The binder, a nanobody, covers a patch of a bacterial dehydrogenase where exposed loops lead into the edge of a β-sheet, with helices on either side. This surface offers backbone groups for hydrogen bonding, a small hydrophobic area and several charged side chains.

Target sequence: MAEGRLEGKVVLLTGIGGGMGRVTARLFAAEGAVVVGCDLDAASAAETARMVEAEGNAIDWTAPVDLGSRPAIEHWIGDAVQRHGRIDVLYNNASLPRFAPFGQMSDEDYRFTLRNELDLVWLASQVAWAHLAATGGAIVNIGSGAGIQGVRSLPQAAHAAAKGAVIALTRQLAAEGVAVGVRINCVSPGVMATPPVLAMLEELGDRAPVTPVIERTIDGRPGDPLAVAYAGLYLASDEAKWVTGVNLNVDGGASSMM

Starting nanobody sequence: EVQLVESGGGLVQPGGSLRLSCAASGFPIGSLAVIGWVRRAPGKGEELVAYILLESGKTWYADSVKGRFTISADISKNTAYLQMNSLRVEDTAVYYCARAWLHKNKVKILGYWGQGTLVTVSS

Structure prediction before any mutation:
């Protein structure tokens, strides 16, 4: 059979219904992973499954799954283990923030953002922990440039706090993972060419809040989501067996250059 | 818990028909990418008989059963079926509903969840 970089690995992948998650699901399936996906939106998840099948590959998926709910996470992961017998990788990609200027952000929207960008990473990682320890597996978390650097044009304080916490959590879990043979790493995307970002740029052009960040990249453009998927692929693979605790920026240099 | 249970086997004369069922419990069968039927005849290895791609509904059949067997799935009943018509003595086997996986247009059998169901075709 074809040898892929994730051949035979059982990969739990959150947020497969669109954006970077869709691209990652397609790439990982093509690389031989047994991808077990979830999303809040069933129609979007089904579309990803159709794309994967059209490419000659397979993906298991469940939707809706509310990853802010411990019982829902326990059910989803438990079912995956029963069906596949193991978990080799947890890929914490799902993310759903709310934005407002700091002085105007409601407690409800703040808690919503933490629940849907931080808590879900904690909960899924904790529920999967013993299963990953049993296989010597890996966790890949999706952070953000927002967790590294403040941006004057982007009122994103809750998002920044949640993603900064994910980056910090990655390091601490990597330290604790040593004793149980589990690697934990983070990929932090810059501004990616996703449908919402492309729509914003079409409407606002130079006035888009993301434009100052994009202008600092290698080519002055939003990044291809496939670039994030390739970074995740490396960190999930056995090629990264001596890589743990890292935050890998995939941002065209935006957080590193003036 | 997560289970797939086979049923519907039995003794039947050549030319007869049987319908095998593979009932899923603990999860929706529609969440699977592929379901297959495998048989193991006395003195022979495993043979993949049929599979269905649940997302598209596309089916495949081994040459030994093509035109006689039909695989289907009923999402509302959480069950996959193998309709077997014009049965022959060489169809005698234990039939298993199998976990299958599609990669680069090839199907692998990942394992079995049930005990299988015996089909015996004899006069």
């Amino acid at each position: 059979m074809a040898e892929g970089r994730l051949e035979g690995k059982v990969v739990l992948l959150t947020g497969i219904g669109g954006g970077m998650g869709r691209v990652t699901a397609r790439l990982f399936a093509a690389e031989g992973a047994v991808v077990v996906g979830c999303d809040l939106d069933a129609a979007s998840a089904a579309e990803t499954a159709r794309m994967v099948e059209a490419e000659g590959n397979a993906i298991d998926w469940t939707a809706p799954v509310d990853l802010g709910s411990r019982p829902a996470i326990e059910h989803w992961i438990g079912d995956a283990v029963q069906r596949h017998g193991r978990i080799d990788v947890l890929y914490n990609n799902a993310s759903l923030p709310r934005f407002a200027p700091f002085g105007q952000m409601s407690d409800e929207d703040y808690r919503f953002t933490l629940r849907n960008e931080l808590d879900l990473v904690w909960l899924a990682s904790q529920v999967a922990w013993a299963h990953l320890a049993a296989t010597g597996g890996a966790i890949v978390n999706i952070g953000s440039g927002a967790g590294i650097q403040g941006v004057r044009s982007l009122p994103q304080a809750a998002h920044a706090a949640a993603k900064g916490a994910v980056i910090a959590l990655t390091r601490q879990l990597a330290a604790e993972g040593v004793a149980v043979g589990v690697r934990i790493n983070c990929v932090s995307p810059g501004v990616m060419a996703t449908p919402p970002v492309l729509a914003m740029l079409e409407e606002l052009g130079d006035r888009a809040p993301v434009t100052p960040v994009i202008e600092r990249t290698i080519d002055g453009r939003p990044g291809d989501p496939l670039a994030v998927a390739y970074a995740g692929l490396y960190l999930a693979s056995d090629e990264a067996k001596w890589v743990t605790g890292v935050n890998l920026n995939v941002d065209g240099g935006a957080s590193s250059m003036m | 818990e997560v289970q797939l249970v086979e049923s519907g086997g039995g003794l039947v004369q050549p030319g007869g028909s049987l319908r095998l069922s593979c009932a899923a419990s603990g999860f929706p069968i529609g969440s699977l990418a592929v379901i297959g039927w495998v048989r193991r005849a006395p003195g022979k290895g495993e043979e993949l008989v049929a599979y269905i791609l649940l997302e598209s509904g596309k089916t495949w059949y081994a040459d030994s059963v093509k035109g006689r067997f039909t695989i289907s799935a009923d999402i509302s009943k959480n069950t996959a079926y193998l309709q077997m018509n014009s049965l022959r003595v060489e169809d005698t086997a234990v039939y298993y509903c199998a976990r299958a996986w599609l990669h680069k247009n090839k199907v692998k059998i990942l394992g079995y969840w049930g005990q299988g169901t015996l089909v015996t075709v004899s006069s």

Residues are numbered sequentially along each chain, not by an antibody scheme. All structures and outcomes here are computed predictions rather than measurements, and real binding may differ.

In the starting design, CDR3 runs along target residues G56 to D60, CDR2 meets the helix bearing target E53, and CDR1 and the framework reach target R83. Each candidate is made from the template, the best design so far, and compared with it.

## Candidate 1

K108→I in CDR3 is predicted to be very harmful. In the template, the lysine forms a salt bridge with target E7, and with isoleucine the nanobody can no longer be placed reliably. A short, uncharged side chain cannot pair with glutamate, which probably accounts for the loss.

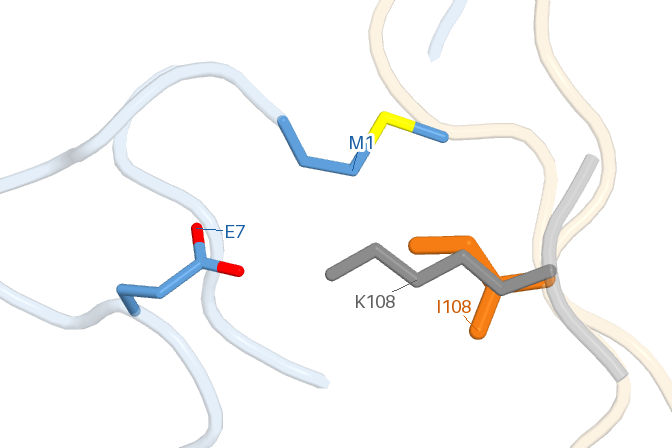
K108→I overlaid on the template's pose near target M1 and E7, with the old side chain gray, the new one orange and target residues blue. These views use one predicted model apiece and draw its polar contacts as dashes; a bond that most other predictions lack is treated as absent in the text.

## Candidate 2

With H103→R in CDR3, the modelled interaction gets stronger, and this candidate becomes the template. Histidine rests against target G32 and hydrogen bonds to the backbone of A30 and G32. Arginine keeps the G32 packing and the A30 bond, and trades the G32 bond for a salt bridge with target E7 and a hydrogen bond to N57. Its reach and charge plausibly explain the gain, although contacts also shift elsewhere: target W61, for example, now bonds to binder E55 instead of S31.

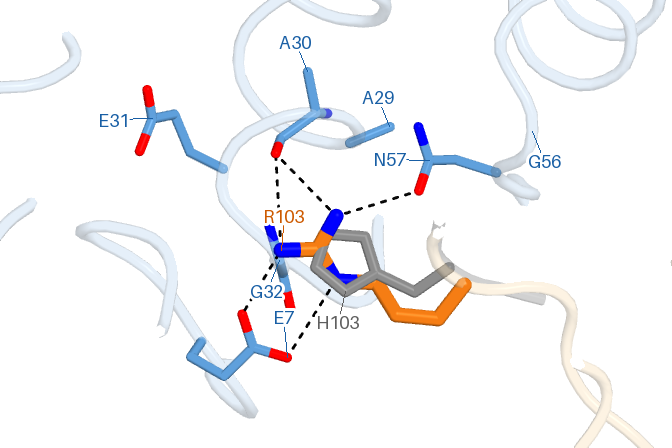
H103→R among target E7, A30, G32 and N57.

## Candidate 3

The predicted effect of L54→R/L102→T/R103→L is positive, and all three substitutions are carried forward. In CDR2, L54 has no lasting contact, whereas R54 lies against target W61, and neighbouring binder E55 gains contacts with target E53. In CDR3, T102 preserves the main-chain pairing with target A58 and adds hydrogen bonds to the backbone of N57 and A58, which a leucine side chain cannot make.

L103 retains only the packing against target G32. The gains at 54 and 102 may outweigh the polar contacts lost at 103, but the three effects cannot be separated.

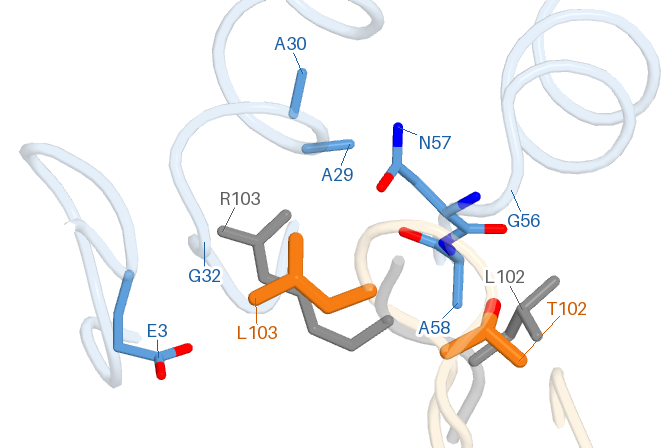
R103→L and L102→T beside target G32, N57 and A58.

## Candidate 4

R54→F makes the modelled interaction much weaker. The template's arginine packs against target W61, while the phenylalanine variant has no dependable binding geometry. An aromatic ring might seem a natural partner for tryptophan, but this CDR2 site may suit a flexible side chain with a polar tip better than a rigid ring.

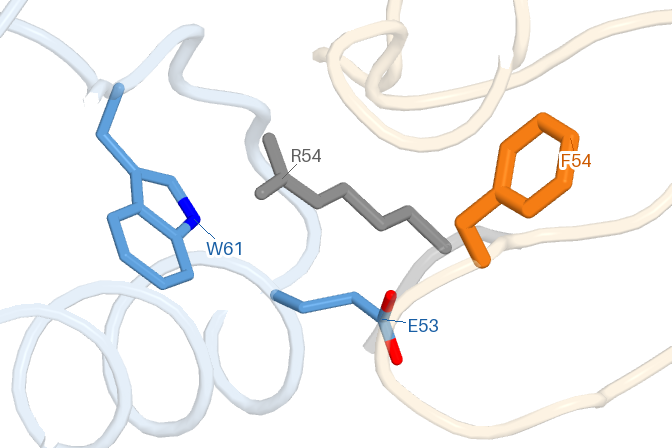
R54→F overlaid on the template's pose, with target E53 and W61.

## Candidate 5

R99→L, at the base of CDR3, has a strongly negative predicted effect. Arginine donates a hydrogen bond to the backbone of target R83, in a helix. With leucine the placement of the nanobody becomes uncertain, probably because this side chain has neither the length nor the donor groups to make that link.

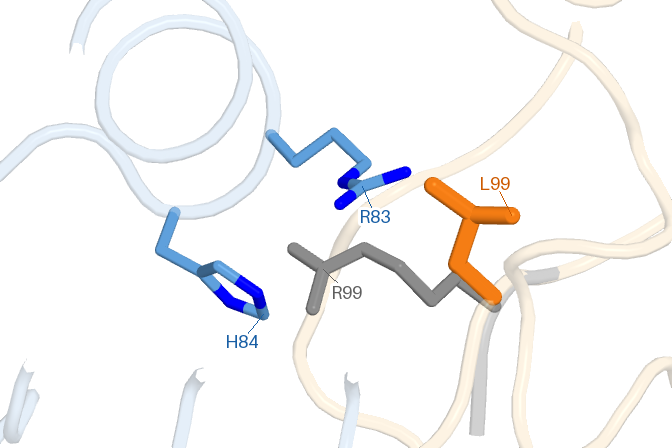
R99→L superimposed on the template near target R83 and H84.

## Candidate 6

Together, L53→I/R54→I/T102→M are predicted to be very harmful. In the template, binder L53 touches target E53, R54 touches target W61, and T102 bonds to the target backbone at N57 and A58. The variant yields no trustworthy complex. Methionine lacks the threonine hydroxyl, and two adjacent β-branched residues could distort CDR2, but this candidate alone cannot apportion the damage.

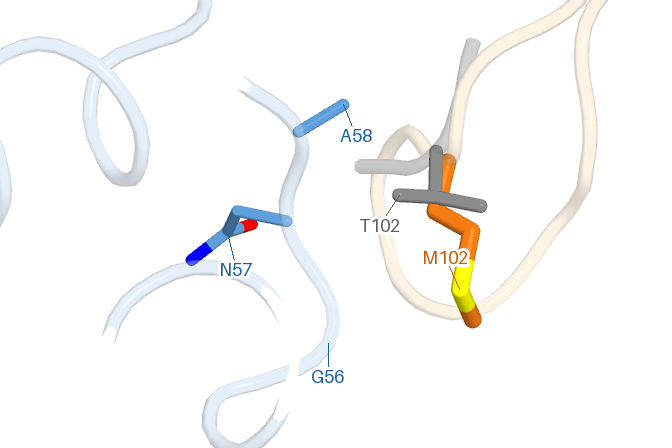
T102→M overlaid on the template's pose beside target G56, N57 and A58.

## Candidate 7

The modelled interaction gets far weaker with L32→W/R54→N/L103→F. Beforehand, L32 in CDR1 only grazes target D60, while R54 and L103 rest on target W61 and G32. Afterwards, no arrangement is predicted with confidence. The larger rings may crowd the interface, and asparagine may be too short to cover W61; any of the three could be responsible.

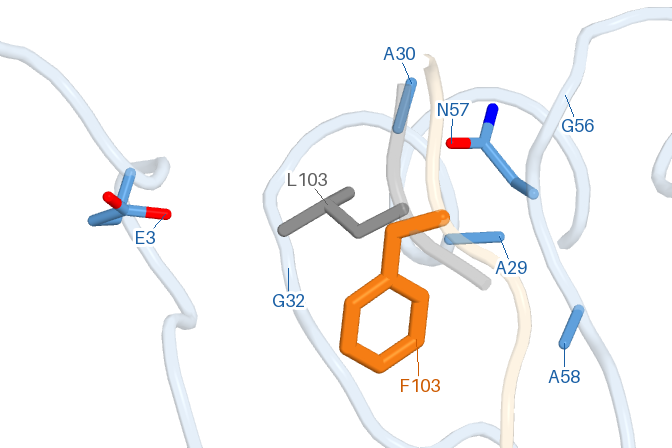
L103→F superimposed on the template near target A30, G32 and N57.

## Candidate 8

L103→H is predicted to be helpful, giving a new template that has the starting histidine alongside R54 and T102. Leucine merely touches target G32, whereas histidine packs against both A30 and G32 and hydrogen bonds to their backbone. Binder R54 also gains a bond to the backbone of target W61.

Exposed backbone at this helix end seems to favor a hydrogen-bonding partner, which also fits the result for arginine in candidate 2. Arginine and histidine are not compared in the present background.

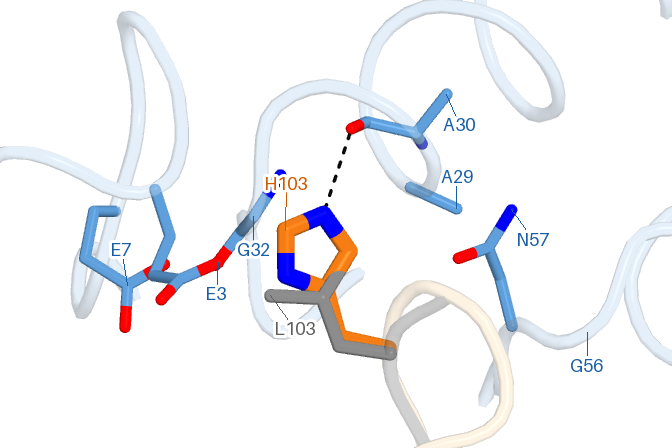
L103→H with target E7, A30, G32 and N57.

## Candidate 9

For A33→N/R99→D/W101→Y, the predicted effect is strongly negative. The template's W101 covers target V34, A58, I59 and D60, with binder A33 at the margin of that patch, and R99 bonds to target R83 and H84. The variant has no well-defined position on the target. A smaller ring at 101, reversed charge at 99 and a larger polar group at 33 could each contribute.

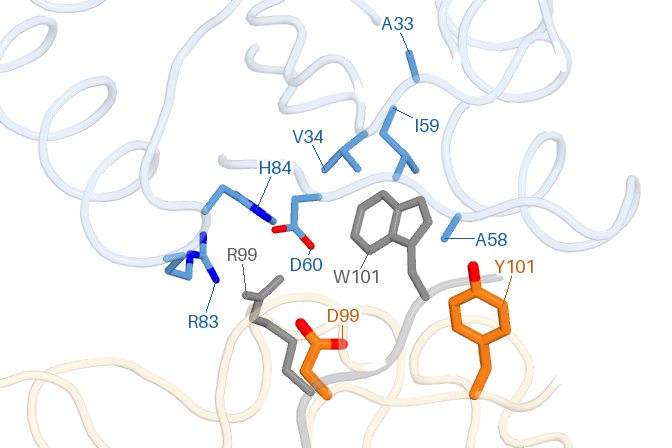
W101→Y and R99→D overlaid on the template's pose, with target V34, A58, D60, R83 and H84.

## Candidate 10

On its own, L53→I weakens the modelled interaction greatly. Leucine lies against target E53, and its isomer leaves the complex poorly defined. One packing contact does not readily explain so large an effect, though branching closer to the backbone may fit CDR2 badly. This substitution could have been enough to cause the loss in candidate 6.

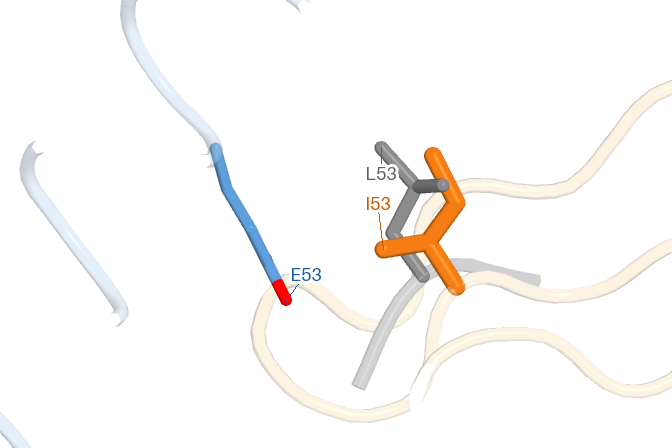
Binder L53→I next to target E53.

## Candidate 11

R54→F, now in the template carrying H103, is again predicted to be very harmful. Here arginine both packs against target W61 and bonds to its backbone. Phenylalanine cannot donate that bond, and once more no reliable complex emerges. The preference thus holds with either leucine or histidine at binder position 103.

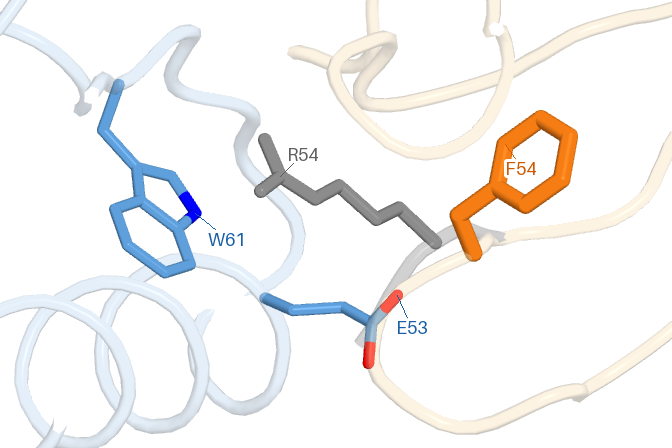
R54→F beside target E53 and W61.

## Candidate 12

R54→I/E55→D/T102→M has a large negative predicted effect. In the template, E55 lies along target A49, R50 and E53 and hydrogen bonds to W61, while R54 and T102 bond to target backbone. The variant cannot be positioned with any certainty. It removes two hydrogen-bonding side chains and shortens a third, so lost polar contacts are a reasonable explanation, although no single substitution is isolated.

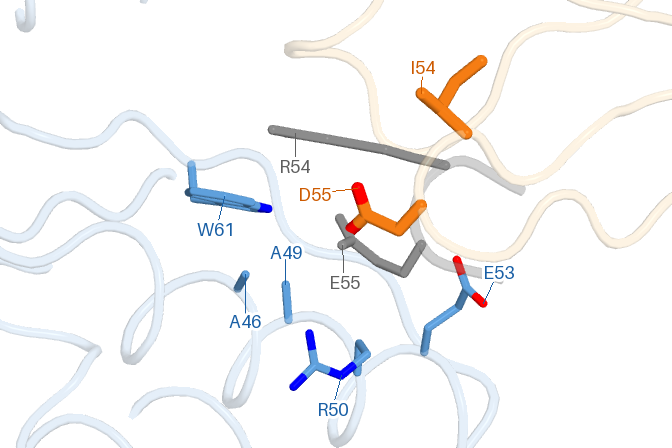
E55→D and R54→I superimposed on the template near target A49, R50, E53 and W61.

## Candidate 13

With A33→N/R99→S/W101→F, the modelled interaction is much weaker. The template's contacts around target A58, D60, R83 and H84 give way to an uncertain arrangement. Serine is probably too short to replace the bonds of R99, and phenylalanine offers less surface than W101. Unlike candidate 9, this set introduces no negative charge, so charge reversal is not required for a loss at these three positions.

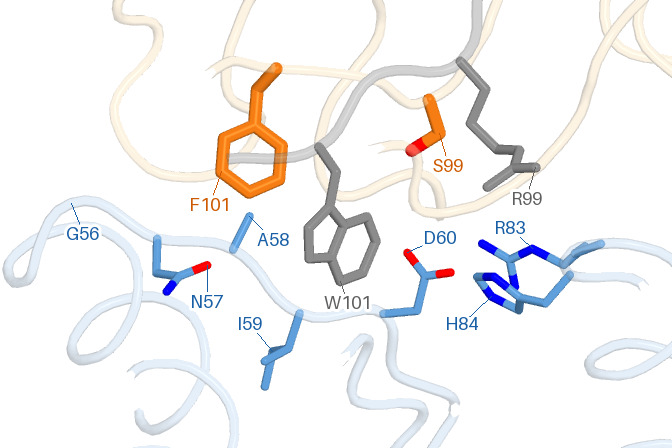
W101→F and R99→S with target A58, I59, D60, R83 and H84.

## Candidate 14

W101→Y alone is predicted to be highly harmful. Tryptophan spans target V34, A58, I59 and D60, but tyrosine keeps only V34 of these. Binder A33 gains packing against target A58, and binder S31 loses its hydrogen bond to target R83. The broad indole appears necessary to cover this patch, a reading consistent with candidates 9 and 13, which also carry a single ring here.

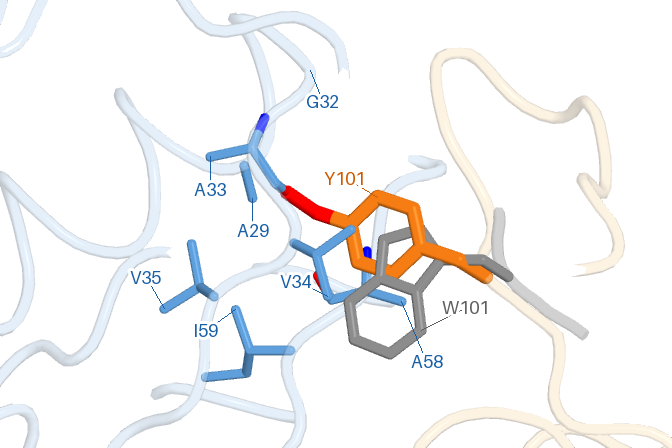
W101→Y against target V34, A58 and I59.

## Candidate 15

The predicted effect of S31→R/L32→Y/R54→K is sharply negative. In CDR1, S31 hydrogen bonds to target R83; arginine instead forms a salt bridge with target D79 but brings its positive charge close to R83. Y32 loses the faint contacts of leucine, and K54 only brushes target E53 and W61, without the backbone bond of arginine. Binder R99 also loses its bond to target H84.

New packing by binder F27 and E55 does not compensate. Charge repulsion and the looser contact at 54 are both plausible causes.

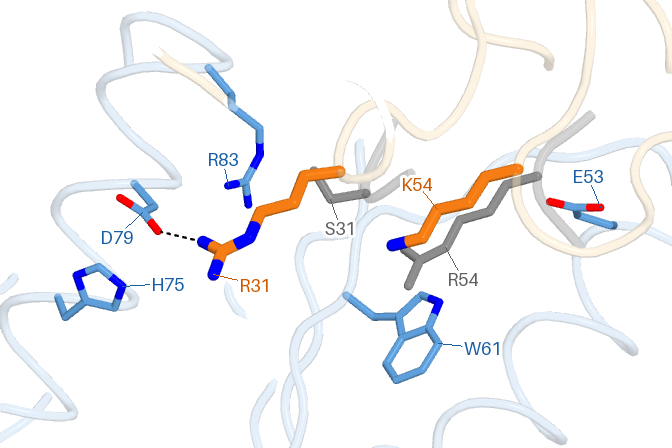
S31→R and R54→K with target E53, W61, D79 and R83.

## Candidate 16

A33→V in CDR1 is predicted to be harmless but no improvement, so the template keeps alanine. Alanine only skims target A58, I59 and D60, whereas valine packs against A58 and D60, and binder W101 gains contact with target H84. However, binder S31 and R99 lose their bonds to target R83 and H84, respectively, and T102 stops packing on target N57. These gains and losses may roughly cancel.

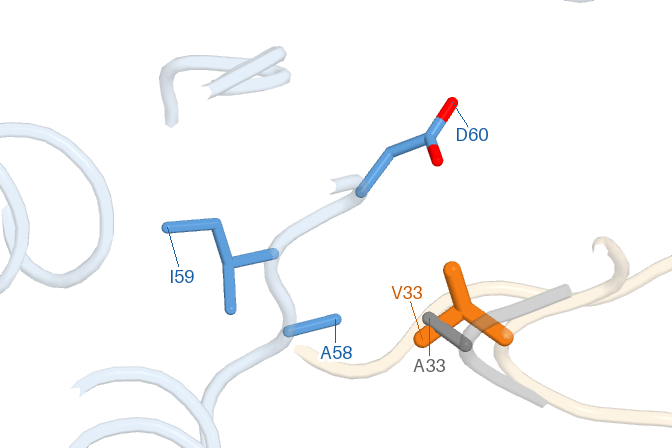
A33→V beside target A58, I59 and D60.

## Candidate 17

R54→Y leaves the modelled interaction far weaker. Arginine packs on target W61 and bonds to its backbone, while the tyrosine variant has no credible placement. A hydroxyl evidently does not rescue an aromatic ring here, suggesting that the shape or charge of arginine matters as well as its ability to donate a hydrogen bond.

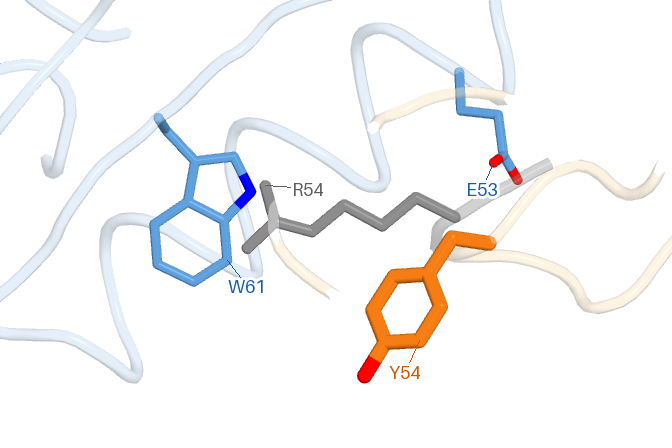
R54→Y near target E53 and W61.

## The resulting design

Candidate 8 ranks best overall. It differs from the start by L54→R/L102→T, which together give a much stronger modelled interaction, and its interface is predicted with confidence.

Final nanobody sequence: EVQLVESGGGLVQPGGSLRLSCAASGFPIGSLAVIGWVRRAPGKGEELVAYILRESGKTWYADSVKGRFTISADISKNTAYLQMNSLRVEDTAVYYCARAWTHKNKVKILGYWGQGTLVTVSS

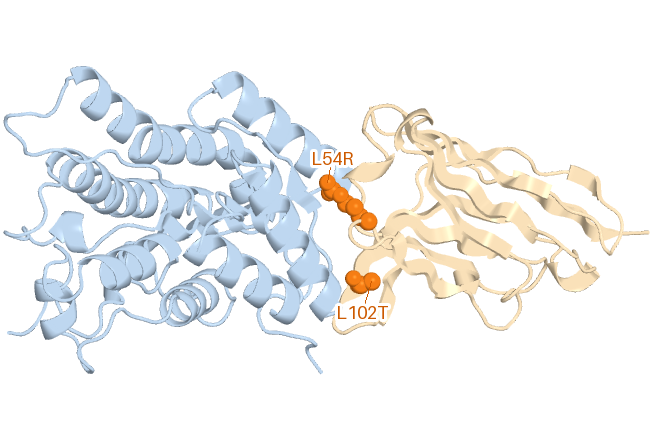
The whole final complex, with the target pale blue, the binder pale orange and the side chains from L54→R/L102→T as orange spheres.

The predictions favor a binder that hydrogen bonds to the target's exposed backbone around one broad packing contact. In CDR3, that means tryptophan at 101 over target V34 and A58 to D60, arginine at 99 reaching target R83 and H84, and lysine at 108 opposite target E7. Position 103 suits a donor such as histidine or arginine, while the main chain at 102, 104 and 105 pairs with the target loop from G56 to A58. In CDR2, the predictions favor leucine at 53 and arginine at 54, against target E53 and W61. Threonine at 102, glutamate at 55 and serine at 31 also make polar contacts, though they are varied only in combinations.

The changes predicted to be worth avoiding are a smaller ring at 101, aliphatic replacements at 99 or 108, aromatic rings at 54 and isoleucine at 53. Position 33 accepts either alanine or valine.